# Fitting a minibinder to the purine repressor

The surface of the purine repressor covered by this 66-residue minibinder is mostly helical, with nonpolar side chains lying among charged ones.

Target sequence: METINILDYIRVGHDNSITRAELSDLTGIDDRTIRDMIHYARRDIPILNMQDGRGYFIPDMNILEERMMLMKYIRQEESRLKSIGWALKTARRTAKNCNMEVDNELEPKRERRRKRISKSA

Starting binder: SPEDAEDRIIEAVAELLDPEAREVLEEFYALQKAGSDDLVAWARVLGRARDHKDAIIEAFRRVLGQ

Computed backbone of the complex, before any changes:
């Protein structure tokens, strides 16, 4: 395969971080394209940048501090996407408060209800 | 039941979304509903959600009557 996979260059561990400049030097790929490749890769695997000048790394899940770095990343992403979280909470509240449950939809589909319950006779 | 009603709302929202956004919403909801502490799964779904936020919010608005 002649296509470069950026994940071949991004390593596990904060100590093994690599900058976009280093990635560009190693691959010959321009900075903007490197940034887009990292964005796309983040759909499948966590890639962190602690904003400490070291660049990007995959967190080592065997190291407590790196799990905490991942938790921080997740909180930051949740904050950026809080509108989705709000929408989900609103849906949950609406379902409870408006009593939007569909009348017996689950029951009419199957006659094997426990309606004939307890007739232990 | 409230949980069944919530599931139906999510299903209605998902039907308004293209396949990729739908998968994101459904995984987000599943992780939240399970109370999952799988950090890698959360990072993955949140990373994908960045590209679909506006579509998902609009779909919720339509379903919930915003």
């Amino acid at each position: 395969m002649e296509t470069i996979n950026i994940l071949d260059y991004i390593r596990v561990g904060h100590d093994n971080s690599i900058t976009r400049a280093e990635l560009s030097d190693l691959t010959g790929i321009d900075d903007r394209t490197i940034r887009d490749m990292i964005h796309y890769a983040r759909r499948d695997i966590p890639i962190l940048n602690m904003q400490d000048g070291r660049g990007y790394f995959i967190p080592d899940m065997n190291i407590l501090e790196e799990r905490m770095m991942l938790m921080k990343y997740i909180r930051q992403e949740e904050s950026r996407l809080k509108s989705i979280g709000w929408a989900l909470k609103t849906a949950r509240r609406t379902a409870k408060n408006c009593n939007m449950e569909v009348d017996n939809e689950l029951e009419p589909k199957r006659e094997r209800r426990r309606k004939r319950i307890s007739k232990s006779a | 039941s409230p949980e069944d009603a919530e599931d139906r709302i999510i299903e209605a929202v998902a039907e308004l979304l293209d396949p990729e956004a739908r998968e994101v919403l459904e995984e987000f909801y599943a992780l939240q509903k399970a109370g999952s502490d799988d950090l890698v799964a959360w990072a993955r779904v949140l990373g994908r959600a960045r590209d679909h936020k506006d579509a998902i919010i609009e779909a919720f608005r339509r379903v919930l009557g915003q």

All structures and binding effects here are computed, and only experiments could confirm them. Each trial makes one or more replacements in the working design, the best binder so far. At the outset, the model cannot place the binder on the target with confidence.

## Trial 1: p.Trp42Arg

Carrying p.Trp42Arg, the binder is predicted to bind better than the starting design. A defined complex emerges, in which Arg42, on the binder's third helix, rests against target Ile74 and forms a salt bridge with Glu78. Arginine's nonpolar stem and positive tip plausibly suit this mixed patch. The replacement is kept.

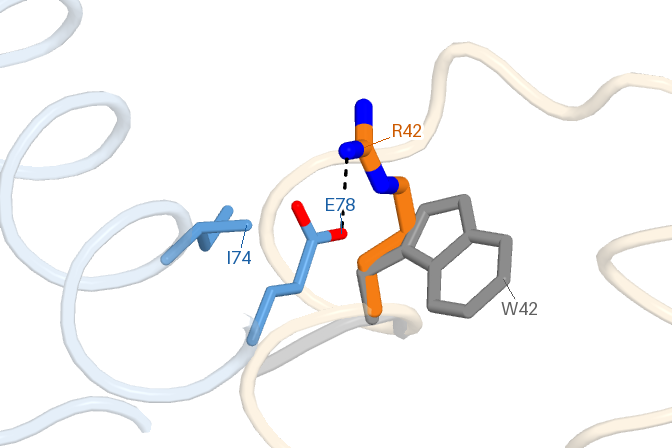
The p.Trp42Arg site, with the old side chain gray, the new one orange, and target Ile74 and Glu78 blue. These views use one predicted model apiece and draw its polar contacts as dashes; the text goes by what most predictions agree on, which may be fewer bonds.

## Trial 2: p.Arg42Leu

If p.Arg42Leu were made, binding would probably be compromised. The binder loses its reliable placement. Leucine could meet target Ile74 but, like tryptophan, cannot pair with Glu78, which suggests that the charge matters. Arg42 stays.

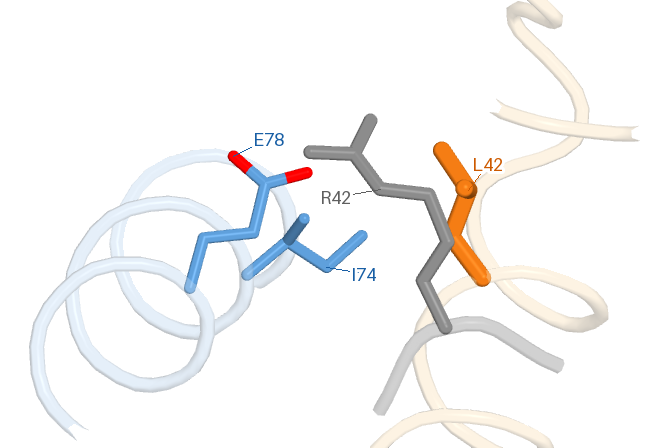
Replacement p.Arg42Leu beside target Ile74 and Glu78.

## Trial 3: p.Leu39Trp

If p.Leu39Trp is tested, it is expected to come out behind the working design. Binder Leu39, early in helix 3, nestles among target Leu70, Met71 and Ile74, whereas tryptophan yields no convincing complex. Its broad, rigid ring may fit this patch poorly, and leucine remains.

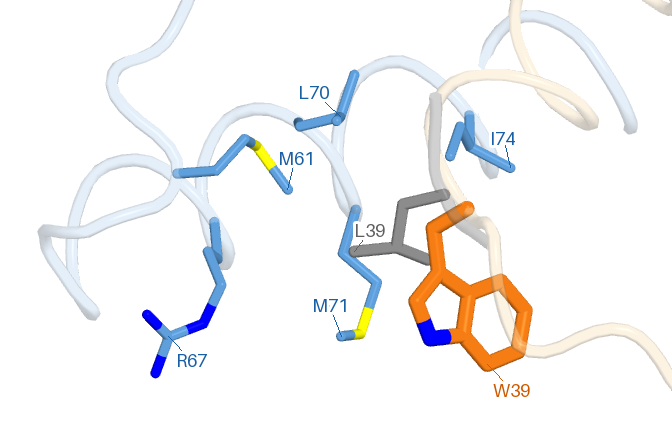
The p.Leu39Trp variant laid onto the earlier pose, with target Met61, Arg67, Leu70, Met71 and Ile74.

## Trial 4: p.Phe28Tyr

The p.Phe28Tyr variant is predicted to be better able to bind the target. Phenylalanine at this helix 2 position touches target Ile84 and Leu88, while tyrosine retains only the Ile84 contact. The contacts do not explain the gain. Tyr28 joins the working design.

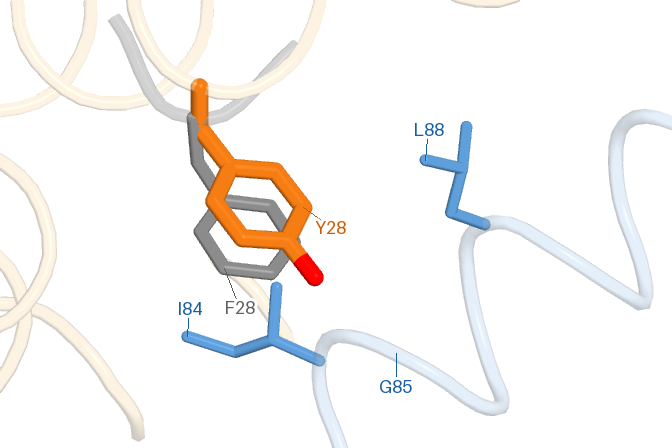
Replacement p.Phe28Tyr near target Ile84, Gly85 and Leu88.

## Trial 5: p.Ala43Leu/p.Phe60Ser

Think of p.Ala43Leu/p.Phe60Ser as a large predicted downgrade to binding. On helix 3, Ala43 fits against target Pro46, Tyr73 and Ile74, and Phe60 covers target Ala87, Leu88 and Ala91. The variant has no dependable placement and is discarded. Crowding at the first site or lost nonpolar surface at the second could be responsible.

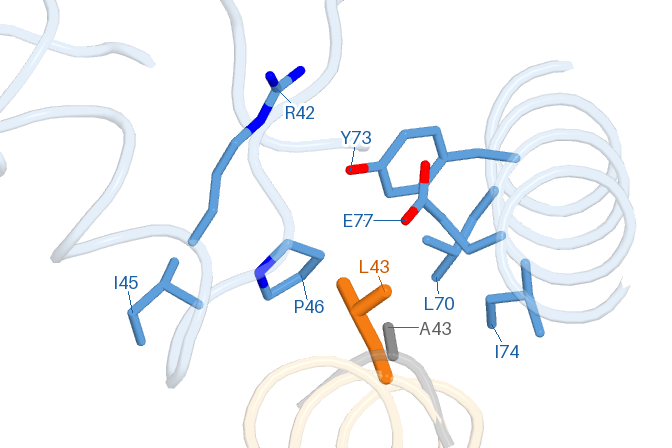
Replacement p.Ala43Leu amid target residues including Pro46, Tyr73 and Ile74.

## Trial 6: p.Lys33His/p.Leu39Phe/p.Arg48Lys/p.Phe60Leu

Relative to the working design, p.Lys33His/p.Leu39Phe/p.Arg48Lys/p.Phe60Leu is predicted to be highly detrimental. Beforehand, Lys33 on helix 2 grazes target Arg92, Arg48 on helix 3 meets target Arg43, and binder Leu39 and Phe60 occupy their nonpolar patches. Afterward the complex is uncertain. Reshaping two packing residues may be costly, but no single replacement can be blamed, and none is kept.

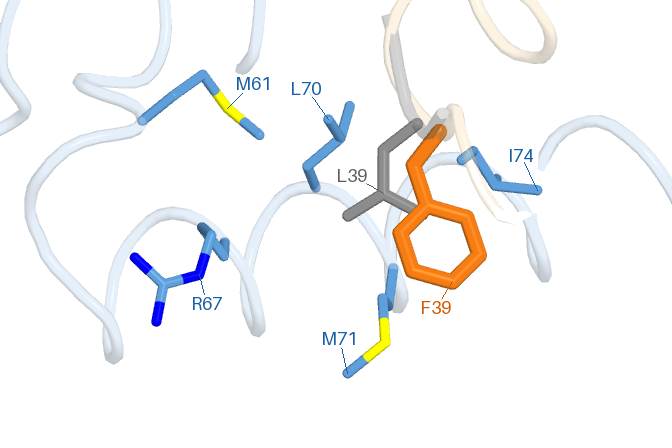
Replacement p.Leu39Phe with target Met61, Arg67, Leu70, Met71 and Ile74.

## Trial 7: p.Leu46Ala/p.Ile57Met

Carrying p.Leu46Ala/p.Ile57Met, both on helix 3, the binder is expected to bind worse. Binder Leu46 spans target Ile74, Glu77, Glu78 and Leu81, but alanine reaches only Glu77. Binder Met57 adds target Ala87 to the existing Ser83 and Ile84 contacts, while binder Tyr29 and Gln32 leave target Leu88. Lost packing may outweigh the additions, and the pair is dropped.

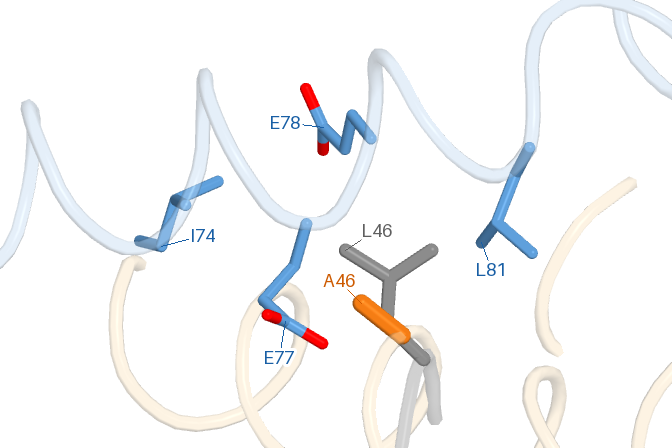
Replacement p.Leu46Ala facing target Ile74, Glu77, Glu78 and Leu81.

## Trial 8: p.Ala5Trp/p.Ala43Val

If p.Ala5Trp/p.Ala43Val were made, binding would probably suffer. On helix 1, Trp5 extends beyond alanine's partner, target Ala95, to Cys98, Asn99 and Val102. Binder Val43 trades target Tyr73 for Leu70, and binder Val40 loses target Met61. Branching at position 43 may disturb a close fit, though tryptophan could also contribute. Both alanines stay.

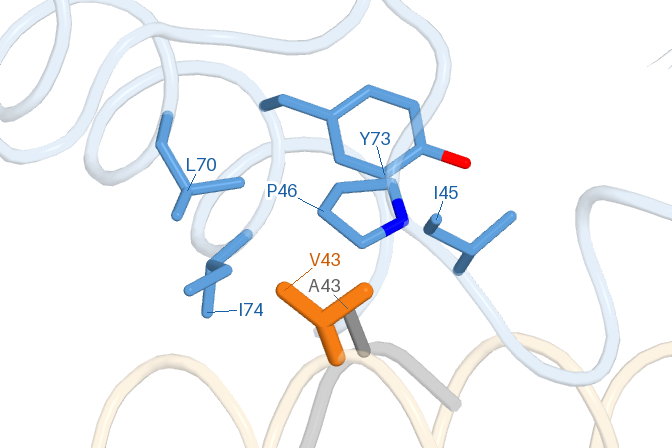
Replacement p.Ala43Val with target Ile45, Pro46, Leu70, Tyr73 and Ile74.

## Trial 9: p.Ala49Glu

If p.Ala49Glu is tested, it is expected to fall far behind the working design. Ala49, midway along helix 3, brushes target Leu81 and Ile84; with glutamate, no clear binding arrangement is found. A carboxylate beside these nonpolar residues probably sheds water without gaining a partner. It is rejected.

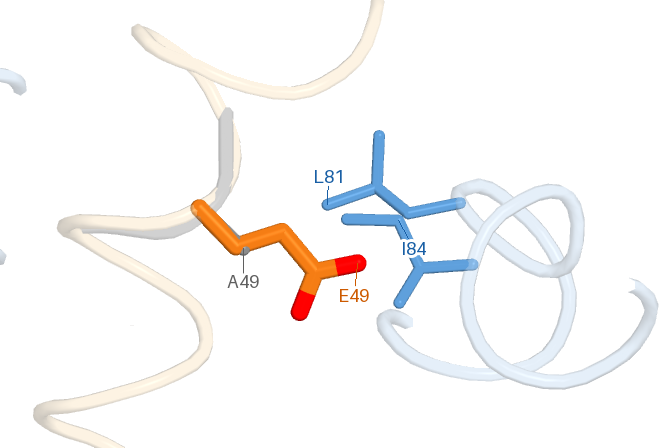
Replacement p.Ala49Glu next to target Leu81 and Ile84.

## Trial 10: p.Leu46Pro

The p.Leu46Pro variant is predicted to be much less able to bind. Leucine's packing against target Ile74, Glu77, Glu78 and Leu81 gives way to an unresolved complex. Proline has less reach and lacks the backbone NH that a helix uses for hydrogen bonding, so both packing and structure may suffer. Leu46 remains.

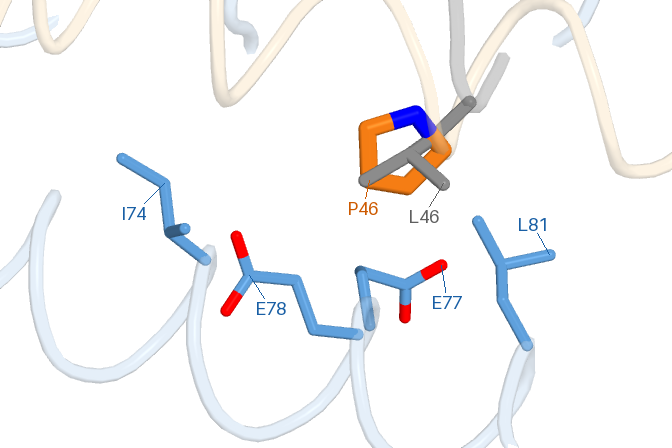
Replacement p.Leu46Pro opposite target Ile74, Glu77, Glu78 and Leu81.

## Trial 11: p.Leu39Pro

Think of p.Leu39Pro as a severe downgrade to modelled binding. In the working design, Leu39 contacts target Met61, Arg67, Leu70, Met71 and Ile74, of which proline keeps only Leu70. Together with the aromatic variants, this suggests a patch that suits leucine's size and shape. Leucine is retained.

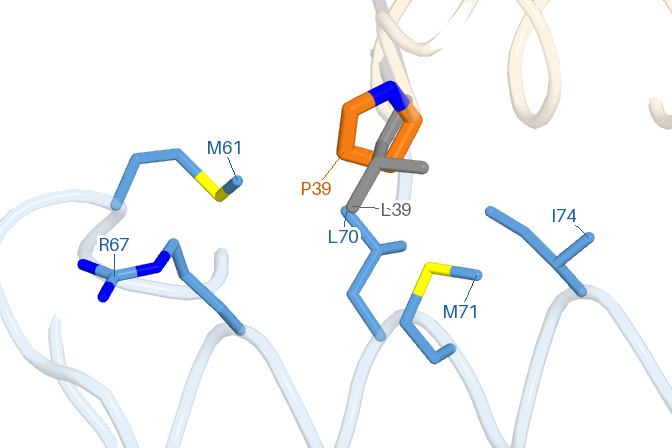
Replacement p.Leu39Pro against target Met61, Arg67, Leu70, Met71 and Ile74.

## Trial 12: p.Arg50Pro/p.Lys53Ile

The pair p.Arg50Pro/p.Lys53Ile is likely to be strongly detrimental to binding. Binder Arg50, although near the positive target Arg42, hydrogen-bonds to target His39 and forms a salt bridge with Glu77. Proline makes no lasting contact and may bend helix 3. Binder position 53 touches target Leu81 and Ile84 with either side chain, so proline is the likelier cause, though it is not tested alone. Neither is adopted.

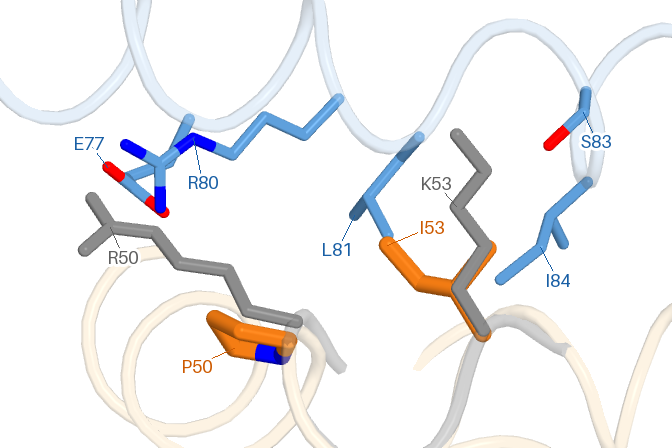
Replacements p.Arg50Pro/p.Lys53Ile, with the old binder laid onto the new pose, near target Glu77, Arg80, Leu81, Ser83 and Ile84.

## Trial 13: p.Pro2Ser/p.Val24Ala/p.Gly47Ala

Carrying p.Pro2Ser/p.Val24Ala/p.Gly47Ala, the binder is predicted to bind better. On helix 1, position 2 exchanges packing against target Asn99 for light contact with Ala95, Lys96 and Asn99. Position 24, on helix 2, stays off the interface. Binder Ala47 settles against target Arg42, where glycine only skims Arg42 and Arg43, and may also stabilize helix 3. All three are carried forward, their separate contributions unknown.

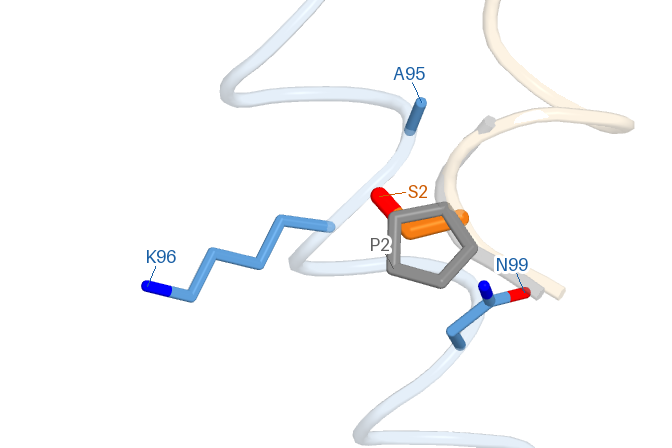
Replacement p.Pro2Ser, with the old binder laid onto the new pose, beside target Ala95, Lys96 and Asn99.

## Trial 14: p.Ile10Arg/p.Ala49Gly/p.Phe60Leu/p.Leu64Asn

If p.Ile10Arg/p.Ala49Gly/p.Phe60Leu/p.Leu64Asn were made, binding would probably be badly compromised. Position 10, on helix 1, loses a faint contact with target Leu88. The helix 3 positions keep their target partners, including Thr90 and Ala91 for position 64, so contacts explain little of the drop. Glycine may loosen the helix, and the other replacements may weaken nonpolar packing. The set is discarded.

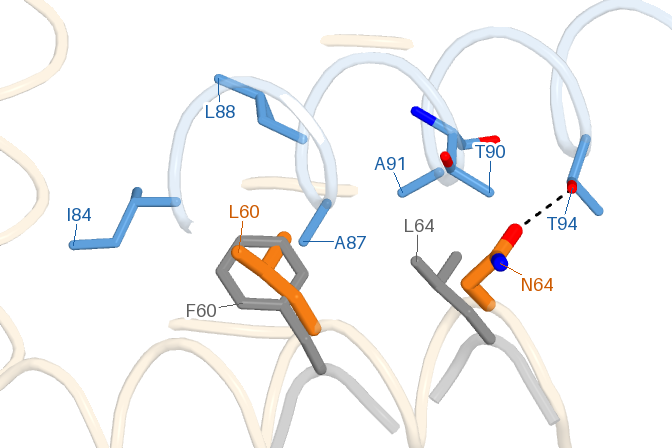
Replacements p.Phe60Leu/p.Leu64Asn with target residues including Ala87, Leu88, Thr90 and Ala91.

## Trial 15: p.Ala49Leu/p.Ile57Val

If p.Ala49Leu/p.Ile57Val is tested, it is expected to come out ahead. Binder Leu49 sits against target Ile84, which alanine hardly reaches, while the shorter binder Val57 releases Ile84 and keeps target Ser83. Nonpolar bulk may be better distributed this way, although binder Tyr28 also loses its Ile84 contact. The pair enters the working design together.

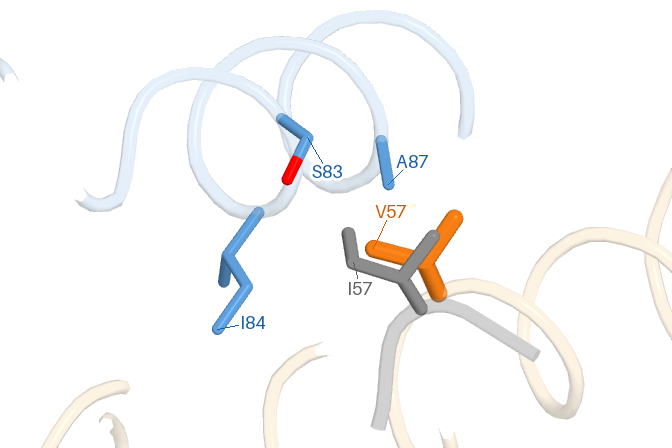
Replacement p.Ile57Val alongside target Ser83, Ile84 and Ala87.

## Trial 16: p.Asp4Glu/p.Glu20Asp/p.Glu23Asp/p.Asp37Thr

The p.Asp4Glu/p.Glu20Asp/p.Glu23Asp/p.Asp37Thr variant is computed to be better able to bind. Position 20, on helix 2, keeps its salt bridge to target Arg43. Positions 4 (helix 1), 23 (helix 2) and 37 (a loop) have no consistent target contact before or after. New hydrogen bonds join the binder's Ser2 backbone to target Asn99 and binder Tyr28 to target Glu78, suggesting an indirect benefit. All four are kept.

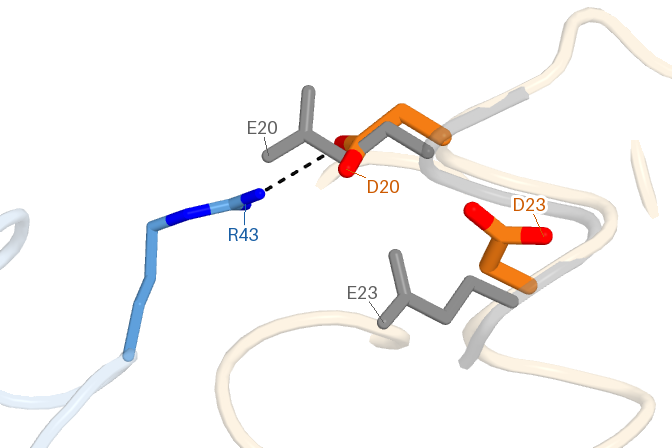
Replacements p.Glu20Asp/p.Glu23Asp with target Arg43.

## Trial 17: p.Asp18Pro

Think of p.Asp18Pro as neutral for predicted binding. Neither residue engages the target from this loop, which presumably accommodates proline more readily than a helix does. The working design keeps Asp18.

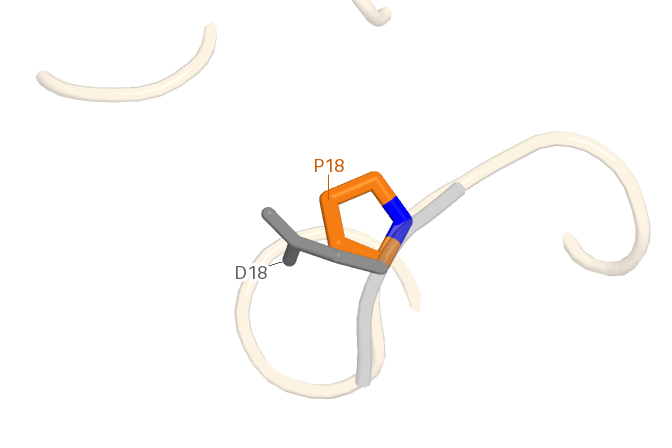
Replacement p.Asp18Pro, with no target residue near enough to draw.

## The final design and what the target favors

The best design comes from trial 16. It has a confidently modelled interface and is predicted to bind far better than the start.

Final binder: SSEEAEDRIIEAVAELLDPDARDALEEYYALQKAGSTDLVARARVLARLRDHKDAIVEAFRRVLGQ

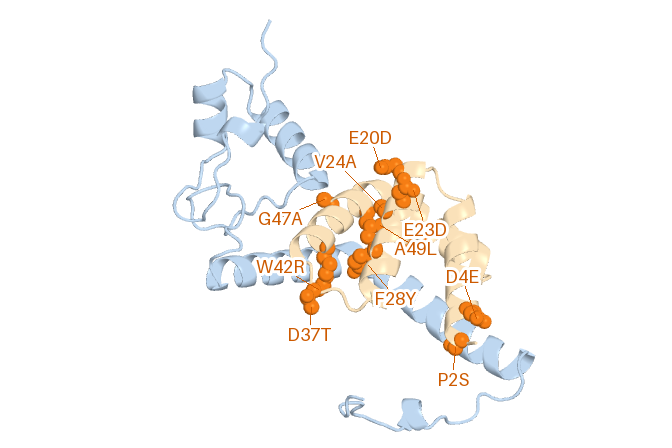
The final complex, with the target pale blue, the binder pale orange, and side chains that differ from the start as orange spheres.

The predictions favor an interface carried mainly by binder helix 3. They prefer leucine at 39 against target Leu70, Met71 and Ile74, a small alanine at 43 beside target Pro46, and leucine at 46 reaching target Ile74 and Leu81. Farther along, binder Leu49, Phe60 and Leu64 lay nonpolar side chains over the target helix from Ile84 to Thr94. Support for these three residues and for Ala43 comes from combined replacements and is less certain.

Around this core, the models favor complementary polar groups: binder Arg42 and Tyr28 with target Glu78, binder Arg50 with target Glu77, and an acid at binder position 20 with target Arg43. They disfavor proline in helix 3, a bulky ring at 39, a nonpolar residue at 42 and a negative charge at 49.